# Nanobody substitutions against NapD

The target is the chaperone NapD from Sutterella: MNYSSVVITLAAGAESRALKALSALEGLEVHHVDEASRRVVAVIEAETTGLEADVFERIRRTEGVIDVSLHAHYFEDEAATE

The starting nanobody, numbered sequentially along its chain: QVQLQESGGGLVQAGGSLRLSCAVSGSTLGVLSYDWYRQAPGKQRELVASLFIGLPPSYADSVKGRFTITRDNAKNTVYLQMNSLKPEDTAVYYCHALKIRFGRGPGAGDYWGQGTQVTVSS

Predicted starting complex, target first:
């Protein structure tokens, strides 16, 4: 299992619709919404890096999303020490 | 696992200042935010300040302009500088981290310190 933490920027006026769509995306969990800056902190979880890239692209293509920034990537092996 | 330990609380007169520290130990892998919460007697725990990855610091309206959250990566410590303190700021202050749970169910989990008492006298 692979994990990526991302910051997603939403277009003004599309926040509610975009958040609804993002919450329905498989492999993506929204953890924080900053209303003032219209940015969302979320985690991509997928079995392979190819599947992670697919989720990342689906986020980018979501109506109302203007940017997706990758902050960190983690392999399941790193998580085993937790 | 991440562990959080607060310090720096105490008794202070209104108008005074305190700096709270949160010593972070253990694994910080997958931390999404460090936050300060507070809880006054008979009230719900409330968010005071947040420091999320990729975002500027944010604050509750009641503390904006008076409180500042910072992180010192070299010391692995999160601070809350509290200025112009009021009796209404009296509470137990908790350090909190939001961190990826890596294979332990949904996304991220909450990690809490034990709290430090701040008492502001009039």
């Amino acid at each position: 299992m692979n994990y990526s933490s991302v910051v997603i920027t939403l277009a003004a006026g599309a926040e509610s619709r975009a958040l609804k769509a993002l919450s329905a995306l498989e492999g993506l969990e929204v953890h924080h919404v900053d209303e003032a800056s219209r940015r969302v902190v979320a985690v991509i979880e997928a079995e392979t890096t190819g599947l992670e890239a697919d989720v990342f692209e689906r986020i980018r293509r979501t109506e109302g999303v203007i940017d997706v920034s990758l902050h960190a990537h983690y392999f399941e092996d790193e998580a085993a020490t937790e | 696992q991440v562990q959080l330990q607060e310090s720096g609380g105490g008794l202070v007169q209104a108008g005074g200042s305190l700096r709270l520290s949160c010593a972070v130990s253990g694994s910080t892998l997958g931390v999404l935010s460090y936050d300060w919460y507070r809880q006054a007697p008979g009230k719900q725990r409330e968010l005071v300040a947040s420091l999320f990855i990729g975002l500027p610091p944010s604050y509750a309206d009641s503390v904006k302009g008076r409180f500042t959250i910072t992180r010192d990566n070299a010391k692995n410590t999160v601070y809350l500088q509290m200025n112009s303190l009021k009796p209404e700021d009296t509470a137990v202050y908790y350090c909190h981290a939001l961190k990826i749970r890596f294979g332990r169910g949904p996304g991220a989990g909450d990690y809490w310190g034990q709290g430090t008492q701040v008492t502001v006298s009039s």

All structures and binding effects described here are inferred by computation, not observed in experiments.

## L29H/G54T/L55K

Q: In the starting nanobody, our first reference, L29 rests against target Y74 and E78, G54 grazes V7, R39 and H71, and L55 contacts D34, R39 and V41. L29H/G54T/L55K would impair recognition of the target. True?

A: True; predicted recognition is severely impaired. The mutant cannot be placed reliably on NapD, so no contacts explain the loss or single out a substitution.

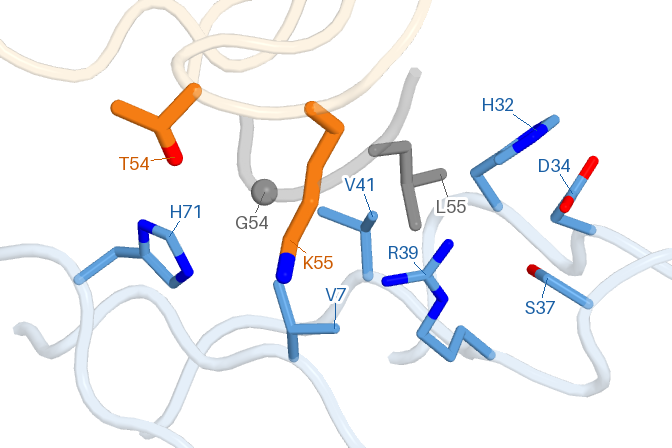
L55K and G54T, overlaid on the reference pose near target V7, D34, R39, V41 and H71, with old side chains gray, new ones orange and target residues blue. The close-ups each come from a single predicted structure, whose polar contacts are dashed; some don't hold up in repeat predictions, and the text doesn't count them.

## S27G/L29N

Q: In CDR1, S27 hydrogen-bonds to target E82, and L29 lies against Y74 and E78. Would S27G/L29N bind better or worse than the reference?

A: Better, by prediction, and it becomes the reference. G27 only brushes target E82, while N29 keeps Y74. A polar residue may suit this acidic neighbourhood better than leucine, though the two effects cannot be separated.

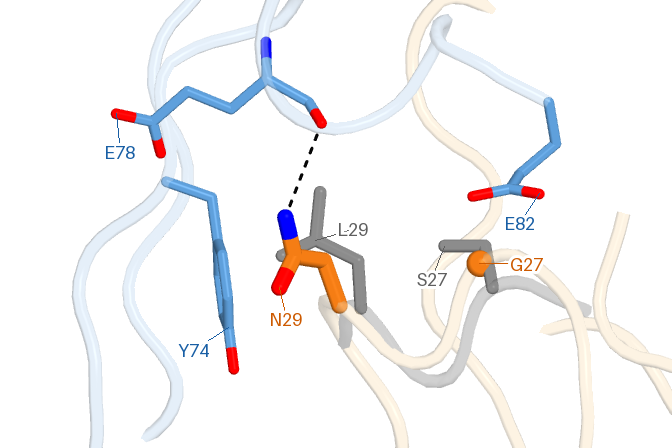
L29N and S27G with target Y74, E78 and E82.

## F102S/P106Y

Q: In CDR3, F102 touches target Y3, Y74 and A79, and P106 touches E29. How does F102S/P106Y affect binding?

A: Unfavourably: predicted binding drops sharply. Y106 reaches target L28, E29 and E45, with a backbone hydrogen bond to E45, but S102 meets only A80. Losing the aromatic contacts plausibly outweighs the gains.

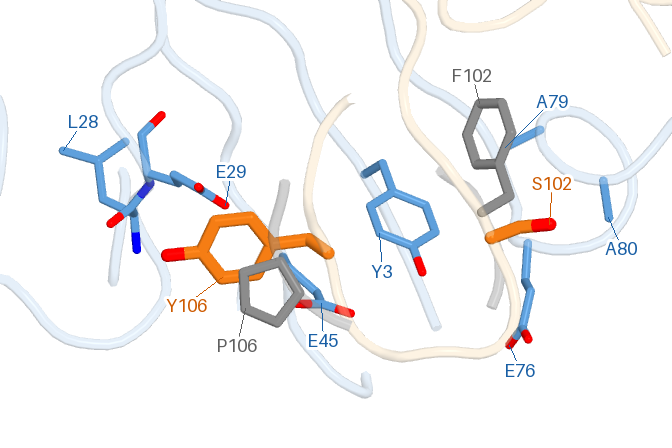
F102S and P106Y with target Y3, L28, E29, E45 and A80.

## F102L

Q: F102 still sits against target Y3, Y74 and A79. F102L alone would impair recognition. True?

A: True; modelled recognition is much poorer. L102 keeps target Y3 and A79 but loses Y74. Leucine is hydrophobic too, so the shape of the phenyl ring probably matters.

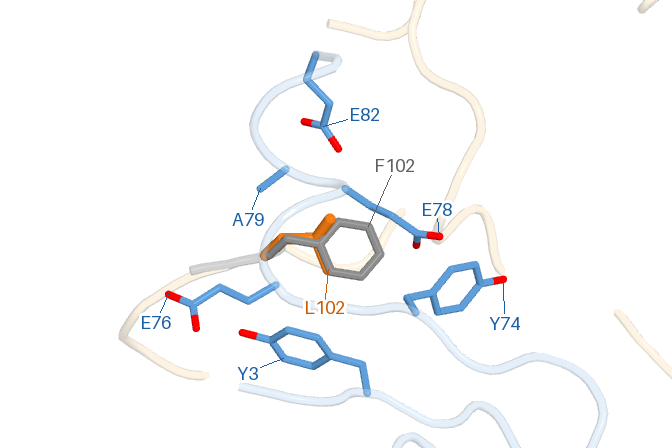
F102L with target Y3, Y74 and A79.

## G107Y

Q: G107, in CDR3, makes only glancing contact with target E29 and H31. Would G107Y bind better or worse than the reference?

A: Better in the prediction, so it is carried forward. Y107 spreads over target G27, L28, E29, V43 and E45, and its backbone hydrogen-bonds to E29. The nanobody's G54 also gains a backbone hydrogen bond to target R39. The ring likely covers surface that glycine leaves bare.

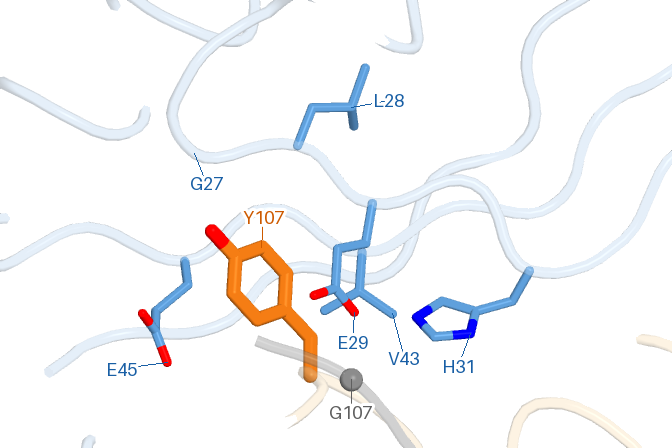
G107Y with target G27, L28, E29, V43 and E45.

## F102L alongside Y107

Q: With Y107 in place, the nanobody's F102 contacts target Y3 and Y74. What does F102L do to binding now?

A: It is unfavourable, with a large predicted loss. L102 trades target Y74 for E76, and neighbouring G103 loses its backbone hydrogen bond to target Y3. The added tyrosine does not appear to make the phenylalanine dispensable.

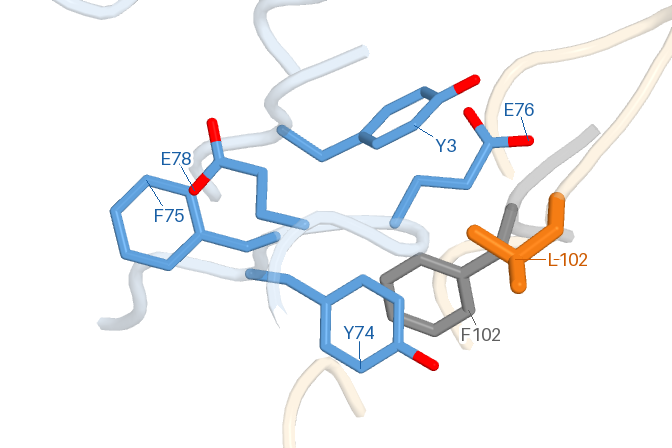
F102L with target Y3, Y74 and E76.

## L32H

Q: L32, in CDR1, nestles against target H31, V41 and V43. L32H would impair recognition. True?

A: True; computed recognition falls steeply, and no dependable binding arrangement emerges. A polar imidazole is presumably a poor match for the valines on this strand surface.

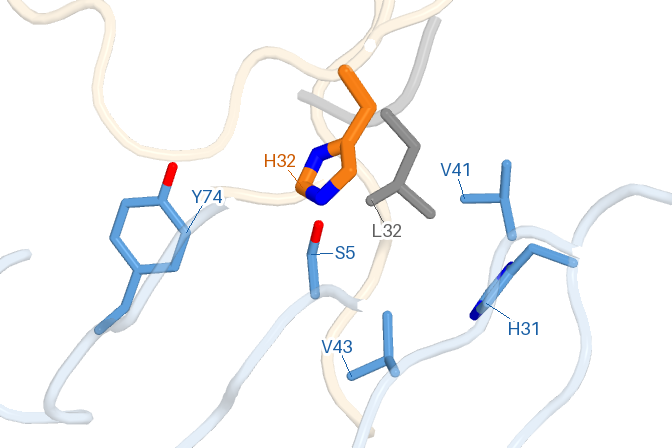
L32H with target H31, V41 and V43.

## G54P/F102Y

Q: G54, in CDR2, hydrogen-bonds through its backbone to target R39, and F102 contacts Y3 and Y74. Would G54P/F102Y bind better or worse than the reference?

A: Far worse, as modelled. P54 touches target V7 and H71, without the R39 bond, and Y102 shifts to E76 and A79. The nanobody's F52 and L98 gain target H31, but L32 loses V41, and I53 loses V7 and V41. Either proline's rigidity or the added hydroxyl could be unsettling the fit.

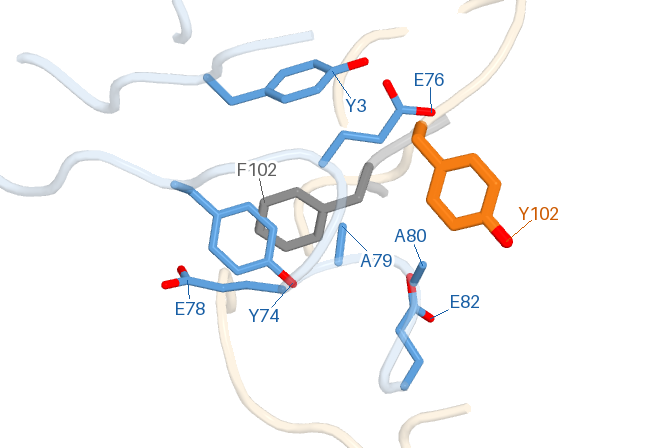
F102Y with target Y3, Y74, E76 and A79.

## G27K/N29H/L98F

Q: The nanobody's G27 skims target E82, N29 contacts Y74 and hydrogen-bonds to E82, and L98 grazes H31. Characterise the effect of G27K/N29H/L98F on binding.

A: Unfavourable: predicted binding suffers greatly. K27 reaches target E82 and F98 meets H31, while H29 touches Y74 and E78 without asparagine's hydrogen bonds. Elsewhere, I53 loses target V7, G54 its bond to R39, and Y107 its contact with target G27. These scattered losses suggest that added bulk shifts the nanobody.

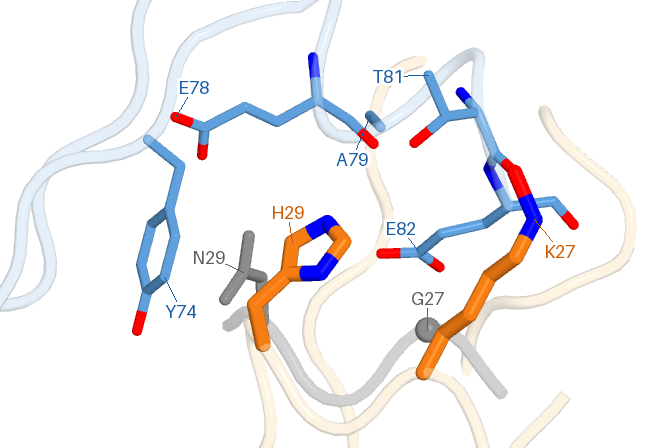
N29H and G27K with target Y74, E78 and E82.

## F102D

Q: F102 leans on target Y3 and Y74. F102D would impair recognition. True?

A: True; recognition is predicted to weaken. D102 gives up both tyrosines and brings a negative charge near target E76, which probably repels it. The backbone bond from G103 to target Y3 also goes.

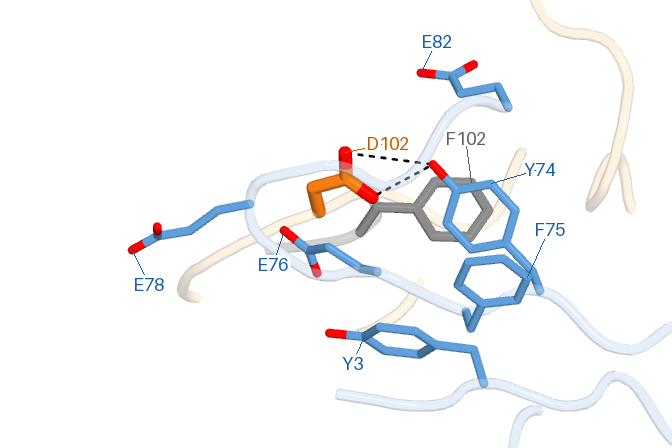
F102D with target Y3, Y74 and E76.

## G30V/G103N

Q: The backbones of nanobody G30 and G103 hydrogen-bond to target Y74 and Y3, respectively. Would G30V/G103N bind better or worse than the reference?

A: Much worse, by prediction. V30 touches target A72 and Y74, N103 finds no lasting partner, and both hydrogen bonds vanish. New contacts from T28 to target Y74 and from L98 to H31 do not compensate. One or both glycines may allow a backbone shape that larger residues resist.

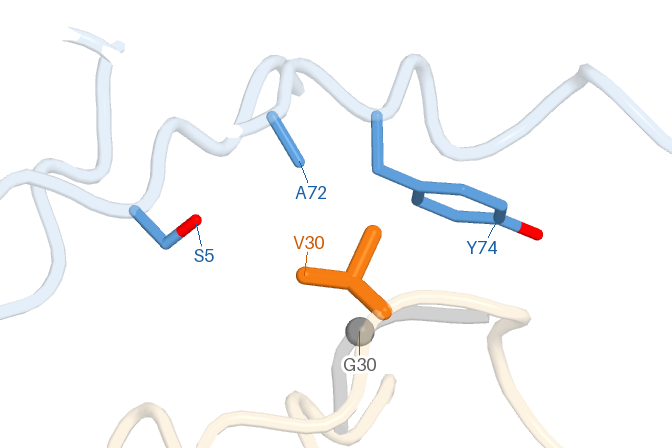
G30V with target S5, A72 and Y74.

## G26A

Q: G26, in CDR1, has no persistent contact with NapD. How does G26A affect binding?

A: Neutrally: predicted binding is essentially unaltered, and the reference keeps its glycine. A26 also stays clear of the target, so the extra methyl group likely has little to help or hinder.

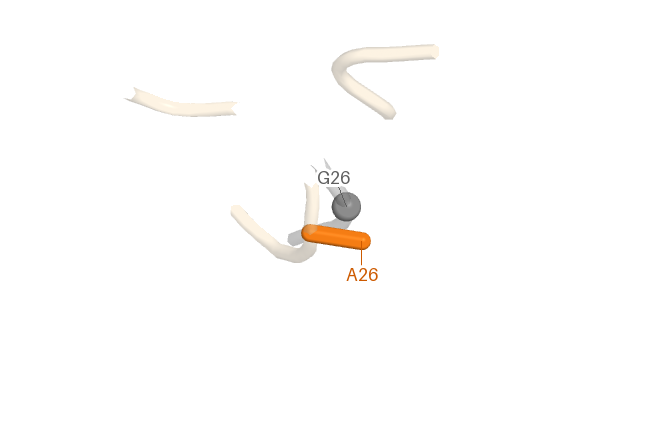
G26A, with no target residue near enough to be drawn.

## G27R/F52R/Y107W

Q: The nanobody's G27 brushes target E82, F52 contacts H32 and V41, and Y107 covers target G27, L28, E29, V43 and E45. G27R/F52R/Y107W would impair recognition. True?

A: True, and the predicted loss is large. R27 touches target E82. R52 hydrogen-bonds to H32 but leaves V41, and W107 hydrogen-bonds to E45 but leaves V43. L32 also loses target V41, and G54 its bond to R39. The new polar contacts seem a poor exchange for covering the valines, though no single substitution can be blamed.

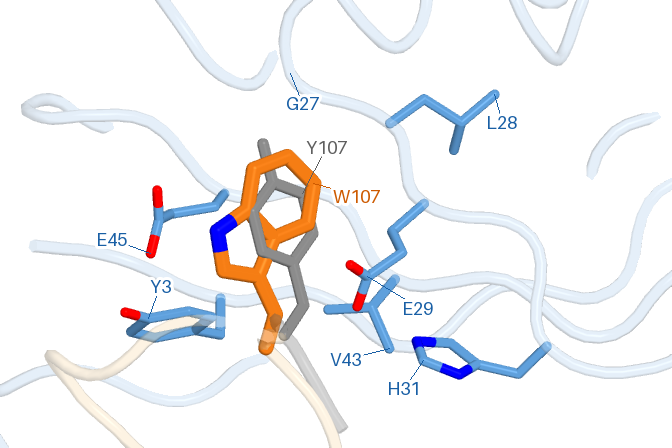
Y107W with target G27, L28, E29, V43 and E45.

## F102I

Q: F102 engages both target Y3 and Y74. Would F102I bind better or worse than the reference?

A: Worse, as computed. I102 keeps target Y74 and meets E76 but loses Y3, as does the backbone of G103. Like leucine, isoleucine seems unable to span both tyrosines.

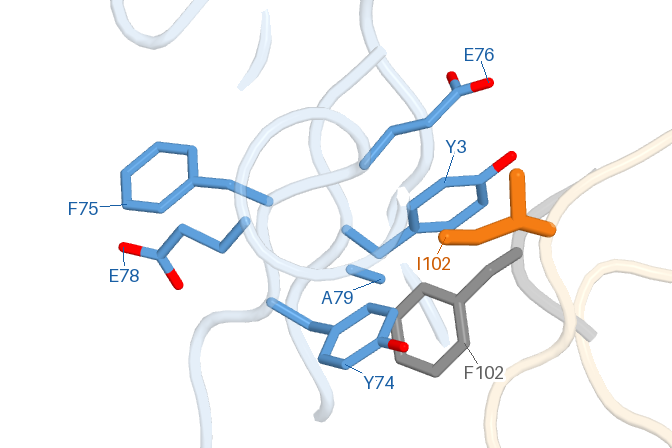
F102I with target Y3, Y74 and E76.

## G27S/N29R/G54E

Q: The nanobody's G27 grazes target E82, N29 touches Y74 and hydrogen-bonds to E82, and the G54 backbone bonds to R39. Characterise the effect of G27S/N29R/G54E on binding.

A: Favourable: predicted binding improves, making this mutant the reference. R29 lies against target Y74 and forms a salt bridge with E78. E54 contacts target V7, which I53 relinquishes, and hydrogen-bonds to H71. S27 has no stable partner. Charge pairing and the longer reach of glutamate may both help, but neither is tested alone.

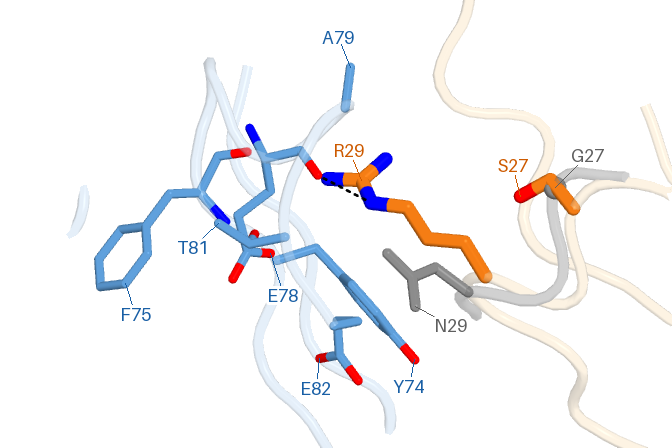
N29R and G27S with target Y74, E78 and E82.

## R29G/F52I/Y107L

Q: R29 touches target Y74 and pairs with E78, F52 contacts H32 and V41, and Y107 covers target G27, L28, E29, V43 and E45. R29G/F52I/Y107L would impair recognition. True?

A: True; modelled recognition declines steeply. G29 has no salt bridge and hardly reaches target Y74, I52 loses V41, and L107 loses target G27 and L28. The bond from G103 to target Y3 disappears too. Smaller side chains probably leave too much surface uncovered.

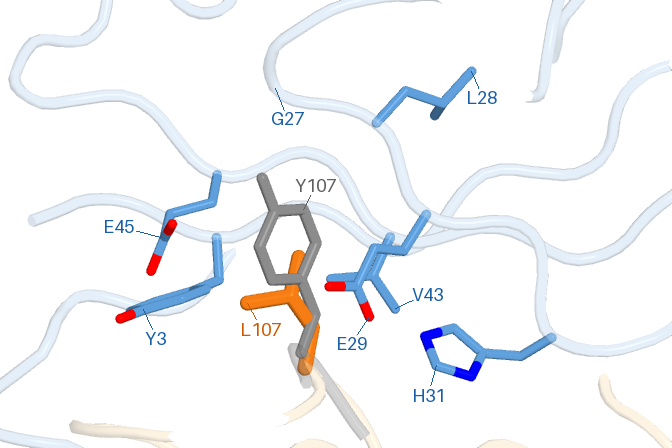
Y107L with target G27, L28, E29, V43 and E45.

## E54D/L55F/Y107G

Q: E54 touches target V7 and hydrogen-bonds to H71, L55 contacts D34 and R39, and Y107 covers the patch around target E29. Would E54D/L55F/Y107G bind better or worse than the reference?

A: Far worse in the prediction. D54 keeps the H71 bond but loses target V7, F55 swaps D34 for V7, and G107 only skims the patch. A108 gains a backbone bond to target H31, but L32 loses H31 and V43, and I53 loses V41. Removing the tyrosine likely contributes, since adding it alone is predicted to help.

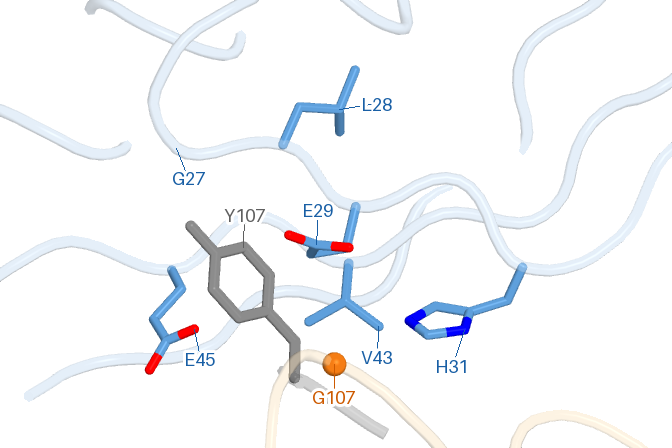
Y107G with target E29, H31, V43 and E45.

## E54S/F102I

Q: E54 contacts target V7 and H71, and F102 contacts Y3 and Y74. What does E54S/F102I do to binding?

A: It is strongly unfavourable, as computed. S54 bonds to target H71 and, through its backbone, R39, while I53 regains V7 and S27 meets E82. But I102 touches target Y3, E76 and A79 without Y74, and G103 loses its bond to Y3. F102I, unfavourable alone in the previous reference, probably explains part of the loss.

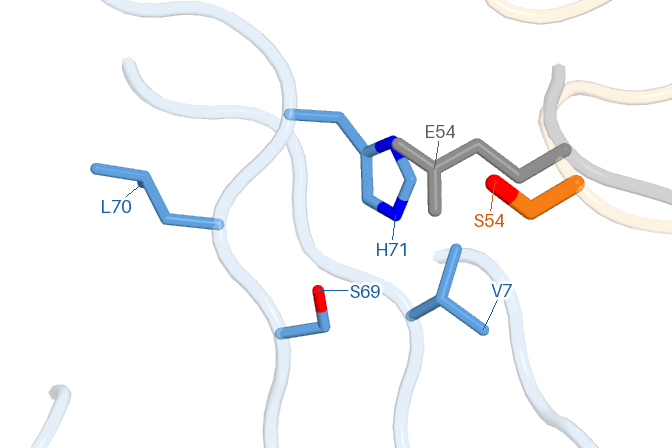
E54S with target V7, S69, L70 and H71.

## L32V/P106F

Q: L32 sits against target H31, V41 and V43, and P106 lightly touches E29. L32V/P106F would impair recognition. True?

A: True; predicted recognition is badly impaired, and the complex cannot be modelled with confidence. Valine may be too short, or replacing proline may reshape CDR3, but there are no reliable contacts to decide between them.

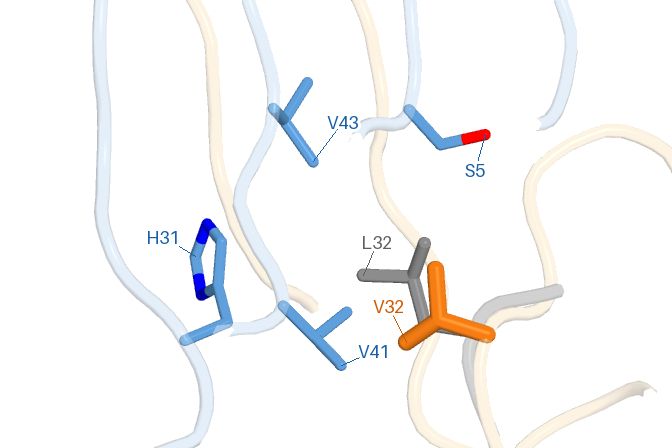
L32V, overlaid on the reference pose near target H31, V41 and V43.

## What NapD asks of a binder

The best design is the reference reached with G27S/N29R/G54E. Position 27 has returned to serine, so it differs from the start by L29R/G54E/G107Y. It is predicted to bind far better than the starting nanobody, with a confidently modelled interface.

Its sequence: QVQLQESGGGLVQAGGSLRLSCAVSGSTRGVLSYDWYRQAPGKQRELVASLFIELPPSYADSVKGRFTITRDNAKNTVYLQMNSLKPEDTAVYYCHALKIRFGRGPYAGDYWGQGTQVTVSS

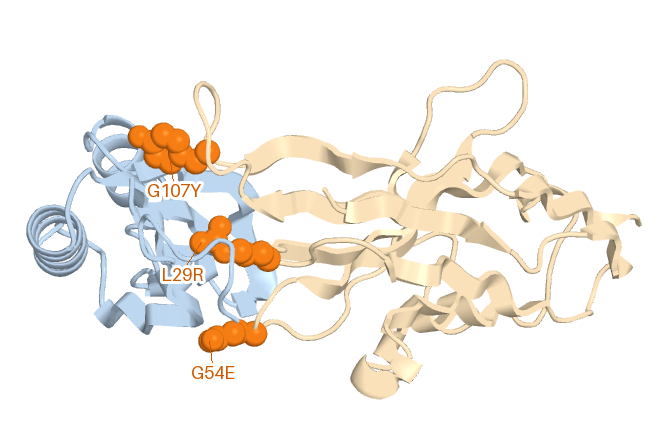
The whole final complex, with NapD pale blue, the nanobody pale orange and the side chains that differ from the start as orange spheres.

The predictions favour hydrophobic cover for the target's strand surface. The nanobody's L32, F52, I53 and I100 between them cover target V41 and V43, while L55 meets D34 and R39, and L98 and A108 flank H31. Target Y3 and Y74 are best served by phenylalanine at 102, alongside I100 and backbone hydrogen bonds from G30 and G103. Tyrosine at 107, spread over the patch around target E29 and E45, is the only gain traced to a single substitution.

At the edges, the predictions favour long polar side chains, although these arrive together: arginine at 29 pairs with target E78, and glutamate at 54 reaches H71. Position 26 tolerates alanine, and position 27 needs no target contact.

The predictions argue against replacing F102 with an aliphatic or acidic residue, and against histidine at 32. Less certainly, since the evidence comes from combined substitutions, they discourage replacing F52, L55, P106 or the glycines at 30 and 103. New contacts rarely seem to pay when they cost the hold on the target's valines and tyrosines.